# Mutations in a minibinder against a Pelagibacter ubiquinol-cytochrome c chaperone domain

The surface covered by the binder was mostly helical, with aromatic and aliphatic side chains lying among lysines and acidic residues. It belonged to the ubiquinol-cytochrome c chaperone domain-containing protein of an unclassified Candidatus Pelagibacter. All structures and binding outcomes described here were computed, not measured.

Target sequence: MFFHKKKLDKMDSLYSKLVLLSRKKYLYIDFKIPDNLSSRIYIIFIYTSFILINLKGKSEKAKILSQDIFDSMFKQIEIHLREIGMGDVSINKKMKKLIKLFYNILLKCENFENIKETEIKVLFKELFYSNSEGLNAELSALIHHINKFKFFAINLSLNNIEDGDINFEN

Starting 75-residue minibinder: SSKNFYLLPRLGFKFWQLITGPDNPEEREKQIKMISKLLKEFKRIAKELDDDDKEIFEFLDDFIIKVYNKAKKNN

Predicted starting complex, target first:
């Protein structure tokens, strides 16, 4: 128990930095993503997915770090939902939906270069533009932005990730 | 509460790490044994699930199959 809590607290730096990245104004102004909690969680899922993909197969330390990142992300989301006043039953229902969505996002990000561009566009439209038309330029710009983050994440070291030293600029 | 909630999703993530990791022929037998161990644990937990948790179990089971099939095709 003590070592689990200590490791989760250590990953709070990474999660906090990802929250800050998800709040950058250009996401909502330039890409016209709706500025709400769900959109911020989806962006965190996408960023986290590329970090986890970068850690695959690197070492036993990276494997342990990946599990800690996964655990901390969902723990912190649950804490946030409780802080905004959501009850236990609603939180459990929401967290199950978010876990399923995260795994779908993770698979799409893992095959980002190999899947048809139309599959990525369908996913991002569903996540961010479900009630909107005529946002094709914004969708293309978002895909370009995510591809930039993918290449940034490839260059992150284990220490960068552990310390939350992820200084991504659009 | 947080421990019980994440037990199945955490196993699903372990499958993803193991199955989608680099395919090393020299470690393939070890990898197969680890996959088998994780599948036994997954099925053991499934026998103890409430009806409310069966939906997430079925999703994760489908996810594992998808990941495994993609890994086989890329070999």
């Amino acid at each position: 128990m003590f070592f689990h809590k200590k490791k989760l607290d250590k990953m709070d730096s990474l999660y906090s930095k990802l929250v800050l990245l998800s709040r950058k104004k250009y996401l909502y102004i330039d890409f016209k993503i709706p500025d709400n909690l769900s959109s911020r969680i989806y962006i965190i899922f996408i960023y986290t997915s590329f970090i986890l993909i970068n850690l695959k197969g690197k070492s036993e330390k990276a494997k342990i770090l990946s599990q800690d990142i996964f655990d901390s992300m969902f723990k912190q989301i649950e804490i946030h939902l409780r802080e905004i006043g959501m009850g236990d039953v609603s939180i459990n229902k929401k967290m199950k939906k978010l876990i399923k969505l995260f795994y779908n996002i993770l698979l799409k990000c893992e095959n980002f270069e190999n899947i048809k561009e139309t599959e990525i566009k369908v996913l991002f439209k569903e996540l961010f533009y479900s009630n909107s038309e005529g946002l094709n330029a914004e969708l293309s710009a978002l895909i370009h932005h995510i591809n930039k983050f993918k290449f940034f994440a490839i260059n992150l070291s284990l220490n960068n990730i552990e310390d939350g030293d992820i200084n991504f600029e659009n | 509460s947080s421990k019980n909630f994440y037990l199945l999703p955490r196993l699903g993530f372990k499958f993803w790490q193991l199955i989608t990791g680099p395919d090393n022929p020299e470690e393939r037998e070890k990898q197969i044994k680890m996959i088998s161990k994780l599948l036994k644990e997954f099925k053991r937990i499934a026998k103890e699930l409430d009806d409310d948790d069966k939906e997430i179990f079925e999703f994760l089971d489908d996810f594992i199959i998808k990941v495994y099939n993609k890994a086989k095709k890329n070999n």

The starting design, which served as the first lead, met the target mainly through helices 1 and 3. Each round applied its mutations to the current lead.

## Round 1

The binder received tyrosine in place of Gln17, alanine in place of Pro22, tryptophan in place of Phe59 and leucine in place of Phe63. The predicted interaction lost strength against the current lead, which was retained.

Binder Tyr17 traded a hydrogen bond to the target backbone at Lys63 for bonds at Leu55 and Gly57, while Ala22 gave up the proline's contact with target Gly57. Both helix 3 replacements kept their partners, so the contacts did not clearly explain the decline.

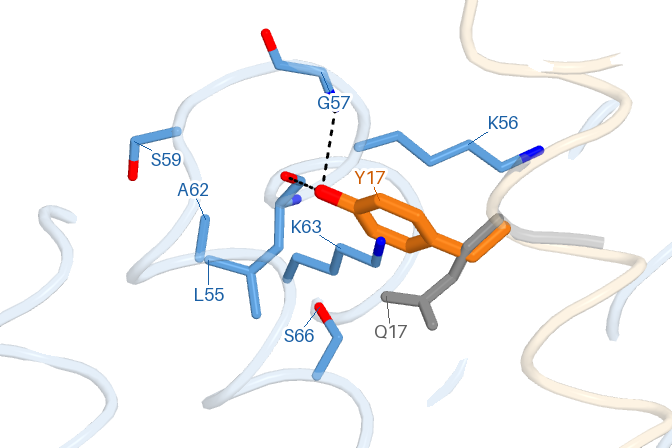
Tyrosine in place of binder Gln17 near target Leu55, Lys56, Gly57 and Lys63, with the old side chain gray, the new one orange and target residues blue. Each close-up shows one of several predicted models, with close polar atoms joined by dashes; the text follows the consensus of the predictions, so the two can differ.

## Round 2

With methionine in place of both Phe5 and Tyr6 in binder helix 1, predicted binding was enhanced, and this variant became the current lead.

Binder Phe5 had rested against target Met95, Lys96 and Ile99, whereas Met5 met Asn92 and Met95. Binder Met6 gave up the tyrosine's hydrogen bond to target Glu78 and lay against Phe70, Phe74 and Ile99. Flexible nonpolar chains may have fitted this hydrophobic patch better than rigid rings, although neither mutation was tested alone.

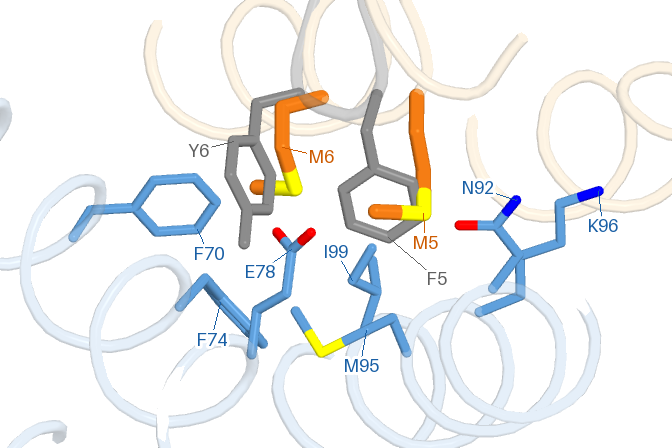
Methionine in place of binder Phe5 and Tyr6, near target Phe70, Phe74, Met95 and Ile99.

## Round 3

This round put phenylalanine in place of Pro9, valine in place of Thr20, aspartate in place of Glu55 and arginine in place of Lys72. The binder was predicted to be tighter than the current lead and replaced it, carrying all four mutations forward.

Where binder Pro9 had leaned on target Ile99, Phe9 also reached Lys96, Lys100 and Tyr103, plausibly burying more nonpolar surface. On helix 3, Asp55 kept the salt bridge to target Lys100 and added another to Lys96. In the binder's loop, Val20 lost the threonine's hydrogen bonding to target Lys56, and binder Arg72 lay outside the interface. The gain could not be assigned to any single mutation.

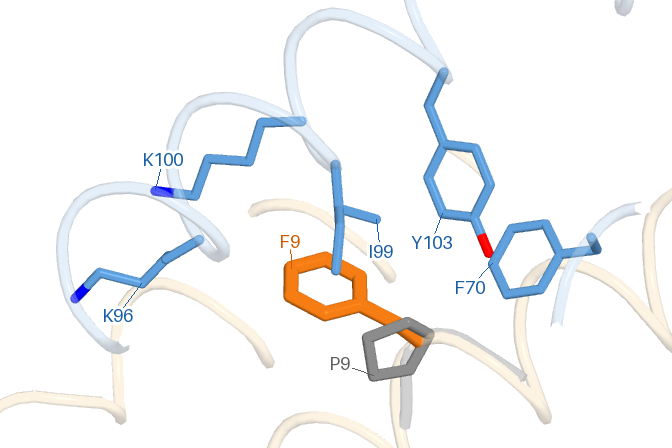
Phenylalanine in place of binder Pro9, near target Lys96, Ile99, Lys100 and Tyr103.

## Round 4

The binder carried tyrosine in place of Phe9, lysine in place of Arg10, methionine in place of Phe63 and tyrosine in place of Lys66. Computed binding strength was far lower than for the current lead.

Binder Tyr9 kept side-chain packing only with target Ile99, perhaps because its hydroxyl was hard to accommodate. Binder Lys10, although still positive, lacked the salt bridge to target Asp71, and binder Met63 no longer reached target Leu107.

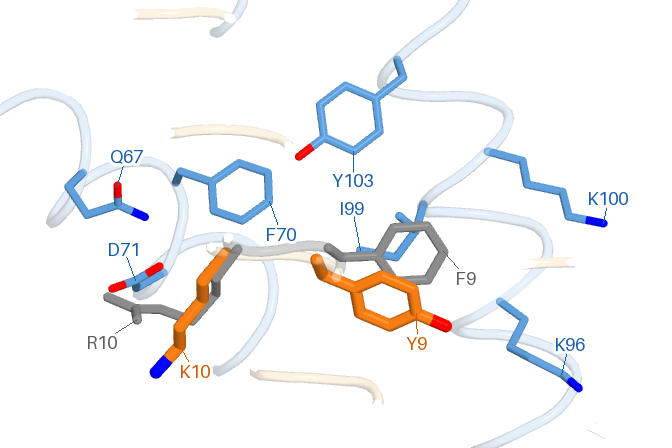
Tyrosine in place of binder Phe9 and lysine in place of Arg10, near target Asp71, Ile99 and Tyr103.

## Round 5

Binder helix 3 received lysine in place of Ile65 and valine in place of Lys70. The modelled interaction roughly kept the strength of the current lead, and neither mutation was adopted.

Position 65 remained off the interface. Binder Val70 settled against target Glu110 and Asn111, which the lysine had only grazed, but this peripheral contact brought no evident benefit.

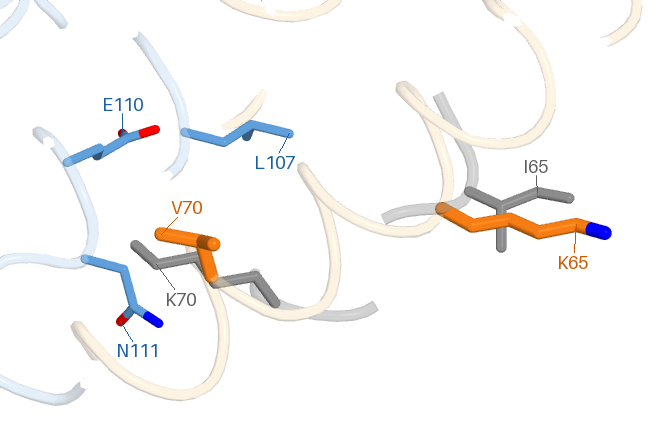
Valine in place of binder Lys70 and lysine in place of Ile65, with target Leu107, Glu110 and Asn111.

## Round 6

With leucine in place of Asn4 on binder helix 1 and valine in place of Ala71 on helix 3, predicted binding was essentially maintained. Neither position engaged the target before or after, which probably explained the result. The current lead was unchanged.

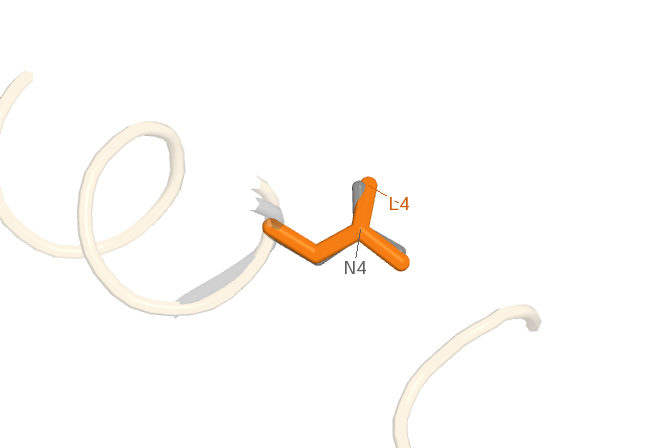
Leucine in place of binder Asn4, with no target residue near enough to draw.

## Round 7

The mutations were methionine in place of Arg10, alanine in place of Asp52, methionine in place of Ile56 and asparagine in place of Phe63. The prediction flagged this binder as much looser than the current lead.

Binder Arg10 had lain along target Gln67 and Phe70 and paired with Asp71, a salt bridge that neutral methionine could not form. Binder Ala52 lost a backbone hydrogen bond to target Lys96, and the small, polar Asn63 lost the ring's packing against target Tyr103 and Leu107. Binder residue 56 shifted from target Lys96 to Lys100. Losses on both helices probably added up.

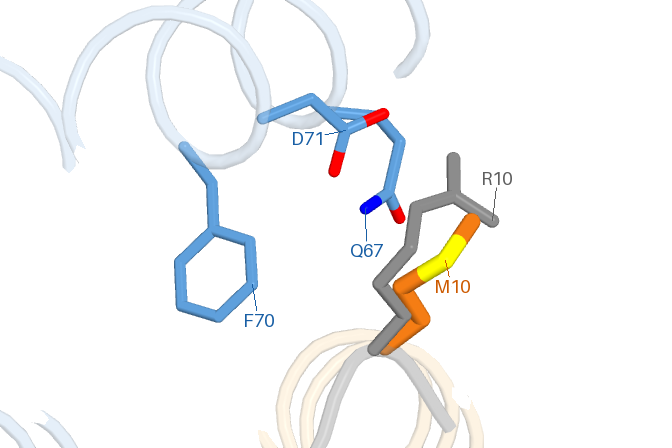
Methionine in place of binder Arg10, near target Gln67, Phe70 and Asp71.

## Round 8

The binder had glycine in place of Phe9, serine in place of both Gly12 and Lys14, and phenylalanine in place of Leu60. Modelled binding strength was lower than for the current lead.

Binder Gly9 preserved the backbone hydrogen bond to target Tyr103 but had no side chain to pack, and glycine also tends to destabilize helices. New contacts from binder Ser12 to target Tyr103 and from binder Phe60 to target Ile99 apparently did not compensate.

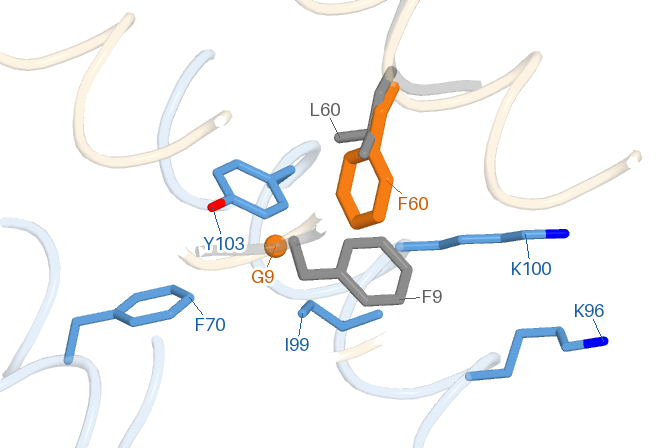
Glycine in place of binder Phe9 and phenylalanine in place of Leu60, near target Ile99 and Tyr103.

## Round 9

The binder received arginine in place of both Ser2 and Lys70. Its predicted interaction stayed about as strong as that of the current lead, which was kept.

Binder Arg2 formed new salt bridges with target Glu78 and Asp88, and binder Arg70 hydrogen-bonded to the backbone of target Leu107. Repulsion between Arg2 and the nearby target Arg82, or the cost of ordering long side chains, may have offset these additions.

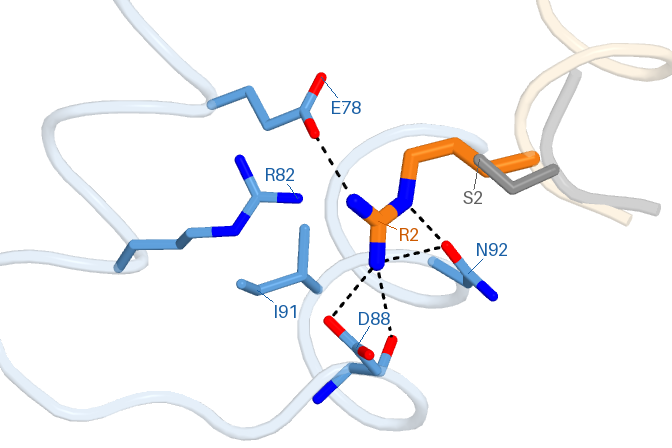
Arginine in place of binder Ser2, near target Glu78, Arg82 and Asp88.

## Round 10

With glutamine in place of binder Lys14, tyrosine in place of Trp16, leucine in place of Asp53 and asparagine in place of Asp62, binding was predicted to be reduced relative to the current lead.

Binder Tyr16 retained the tryptophan's hydrogen bond to target Glu110 but no longer reached Leu52, Ile53 or Lys56. Binder Gln14 lost the hydrogen bond to target Gln67. The salt bridge to target Lys96 passed from binder position 53 to Asp52, so the helix 1 losses seemed the likelier cause.

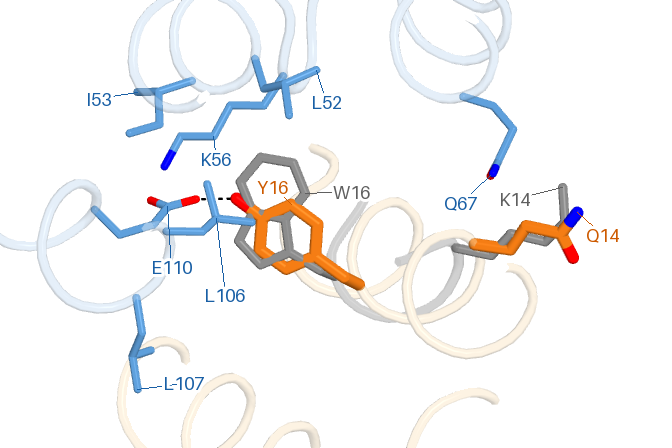
Tyrosine in place of binder Trp16 and glutamine in place of Lys14, near target Leu52, Lys56, Gln67 and Glu110.

## Round 11

A binder with proline in place of Val20 and glutamate in place of Asp53 was predicted to be practically indistinguishable from the current lead and was not adopted.

Binder Pro20 only brushed target Lys56, and binder Glu53 lost the salt bridge to target Lys96. The original contacts therefore appeared dispensable, the latter perhaps because binder Asp55 also paired with that lysine.

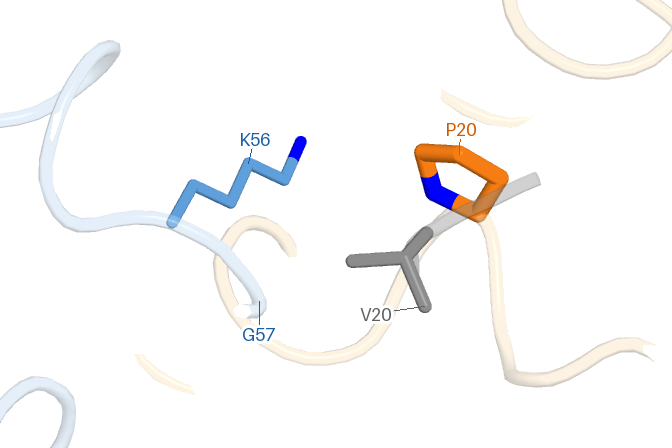
Proline in place of binder Val20, near target Lys56 and Gly57.

## Round 12

The binder carried tyrosine in place of Trp16, arginine in place of Gln17, lysine in place of Glu29 and phenylalanine in place of Leu49. Computed binding strength fell below that of the current lead.

Binder Tyr16 again missed target Leu52 and Ile53. Binder Arg17 kept a hydrogen bond to target Gln67 and added packing against Lys63 and Ser66, but binder Arg10 and Lys14 lost interactions with that glutamine. Positions 29 and 49 stayed clear of the target, though indirect effects remained possible.

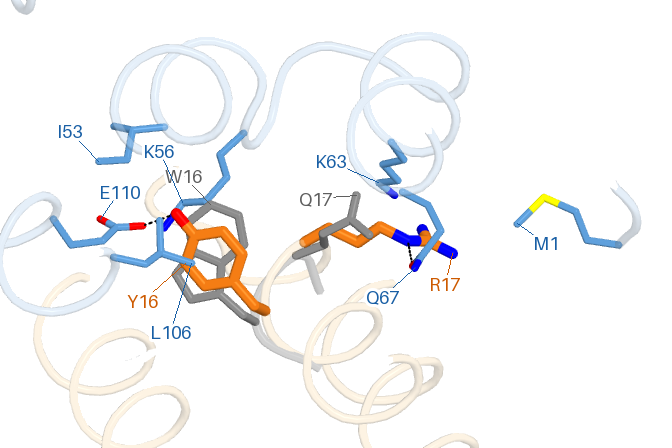
Tyrosine in place of binder Trp16 and arginine in place of Gln17, near target Lys56, Lys63, Gln67 and Glu110.

## Round 13

Binder helix 3 received glutamine in place of Asp55 and aspartate in place of Phe59. The modelled interaction lost a great deal of strength against the current lead.

Neutral Gln55 forfeited the salt bridges to target Lys96 and Lys100. Binder Asp59 paired with target Lys100 but lacked the ring's contact with Tyr103. Relocating the negative charge apparently could not replace the original combination of ion pairing and aromatic packing.

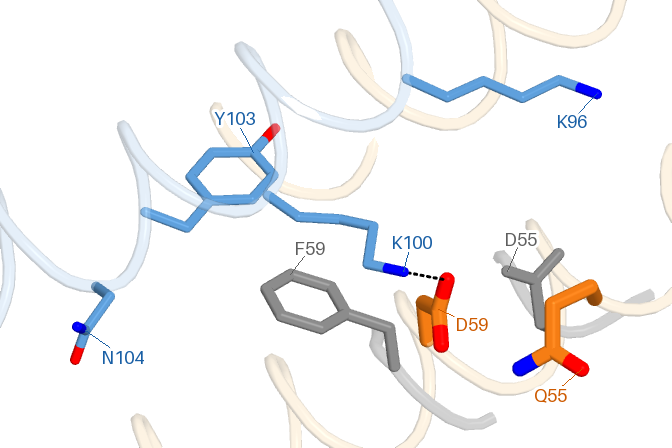
Aspartate in place of binder Phe59 and glutamine in place of Asp55, near target Lys96, Lys100 and Tyr103.

## Round 14

With leucine in place of Phe9 and alanine in place of Arg10 on binder helix 1, predicted binding was reduced from that of the current lead.

The leucine side chain reached only target Ile99, suggesting that hydrophobicity without the ring's shape was insufficient. The alanine also removed the salt bridge to target Asp71, and the effects could not be separated.

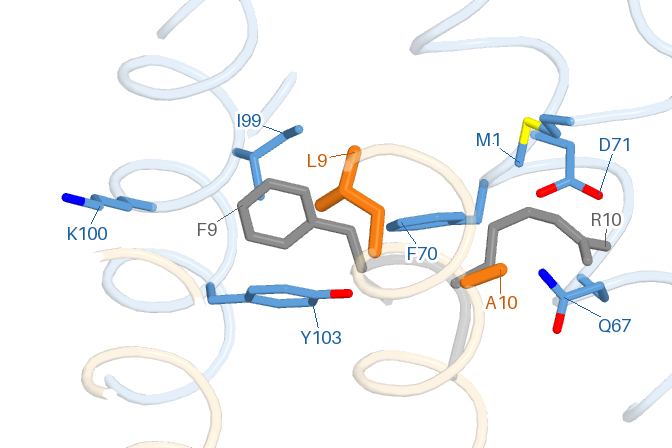
Leucine in place of binder Phe9 and alanine in place of Arg10, near target Phe70, Asp71, Ile99 and Tyr103.

## Round 15

This round put methionine in place of Phe13 and lysine in place of Ile56. The binder was predicted to be far looser than the current lead.

Binder Met13 still met target Leu52, Gln67 and Phe70 but lost packing with Ser66 and Tyr103. Binder Phe9 also lost packing with target Lys100 and Tyr103, hinting that the neighbouring rings had supported each other. The new lysine sat against target Lys96, where like charges may have added a penalty.

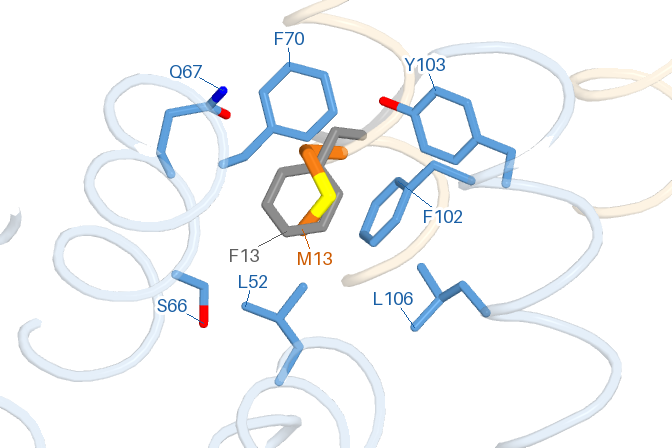
Methionine in place of binder Phe13, near target Leu52, Ser66, Phe70 and Tyr103.

## Round 16

The binder had lysine in place of Phe9 and arginine in place of Asp55. Expected binding strength was much lower than for the current lead.

Binder Lys9 lay against target Phe70, Phe74 and Ile99, abandoning Lys96 and Lys100, and binder Arg55 lost the salt bridges to those lysines. Both mutations added positive charge opposite an already positive patch, a probable source of repulsion.

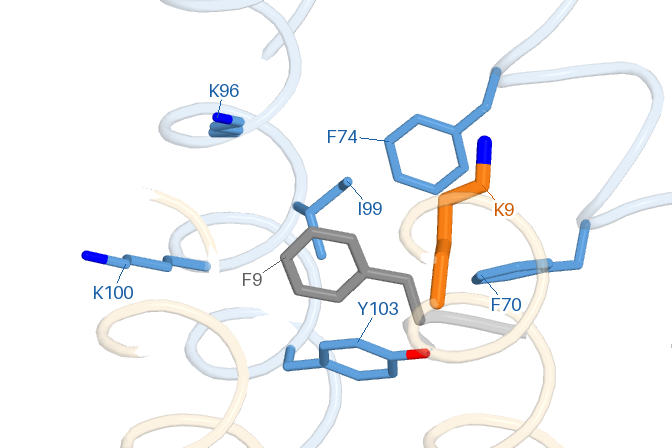
Lysine in place of binder Phe9, near target Phe70, Phe74, Lys96 and Lys100.

## Round 17

Lysine in place of binder Phe9 was next combined with arginine in place of Asp53. The predicted interaction weakened sharply against the current lead.

Binder Lys9 again lacked the ring's packing against target Lys96, Lys100 and Tyr103, and binder Arg53 lost the salt bridge to target Lys96. Losing that bridge had been tolerated in round 11, which pointed toward position 9, although the charge reversal could also have contributed.

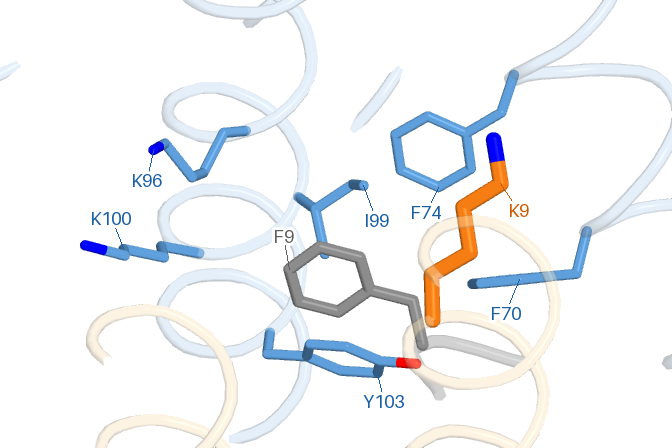
Lysine in place of binder Phe9, near target Phe70, Ile99 and Tyr103.

## Round 18

With phenylalanine in place of binder Trp16, arginine in place of Gln17, threonine in place of Asn24 and isoleucine in place of Lys70, computed binding was roughly maintained. The current lead was kept.

Binder Phe16 stayed against target Lys56, Leu106 and Glu110 but lost Leu52, Ile53 and the hydrogen bond to Glu110, so those interactions appeared not to be essential. The contrast with round 12 might reflect a preference for a ring without a hydroxyl, or compensation elsewhere, such as binder Ile70 lying against target Glu110 and Asn111.

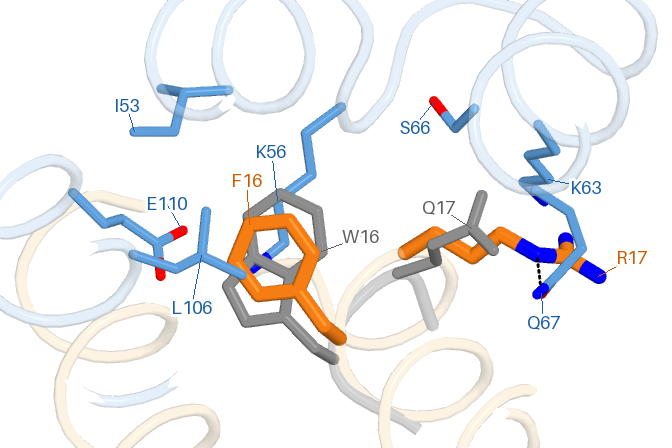
Phenylalanine in place of binder Trp16 and arginine in place of Gln17, near target Lys56, Gln67, Leu106 and Glu110.

## The final design and what the predictions favored

The best design overall arose in round 3 and was predicted to bind better than the start, with a confidently modelled interface. It carried Met5 and Met6 from round 2, together with Phe9, Val20, Asp55 and Arg72.

Final sequence: SSKNMMLLFRLGFKFWQLIVGPDNPEEREKQIKMISKLLKEFKRIAKELDDDDKDIFEFLDDFIIKVYNKARKNN

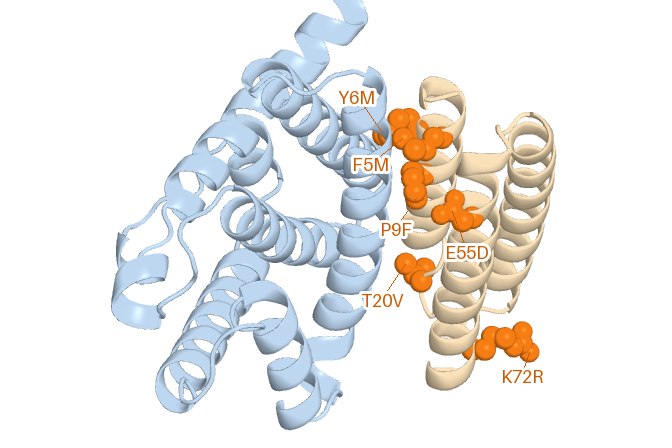
The final complex, with the target pale blue, the binder pale orange and side chains that differ from the start as orange spheres.

Because mutations always came in groups, preferences at single positions remained inferences. On binder helix 1, the predictions favored phenylalanine at position 9 against target Ile99 and Tyr103, phenylalanine at 13 against target Phe70 and Tyr103, and arginine at 10 opposite target Asp71. Methionines suited positions 5 and 6, and position 16 accepted tryptophan or, in one combination, phenylalanine. On helix 3, they favored aspartate at 55 facing target Lys96 and Lys100, with phenylalanines at 59 and 63 against target Tyr103.

The predictions disfavored variants that shrank the rings around target Tyr103 or made them polar, replaced binder Arg10, put tyrosine at 16, or brought positive charge toward target Lys96 and Lys100. Extra peripheral contacts from binder positions 2 and 70 offered no predicted gain over an aromatic core flanked by complementary charges.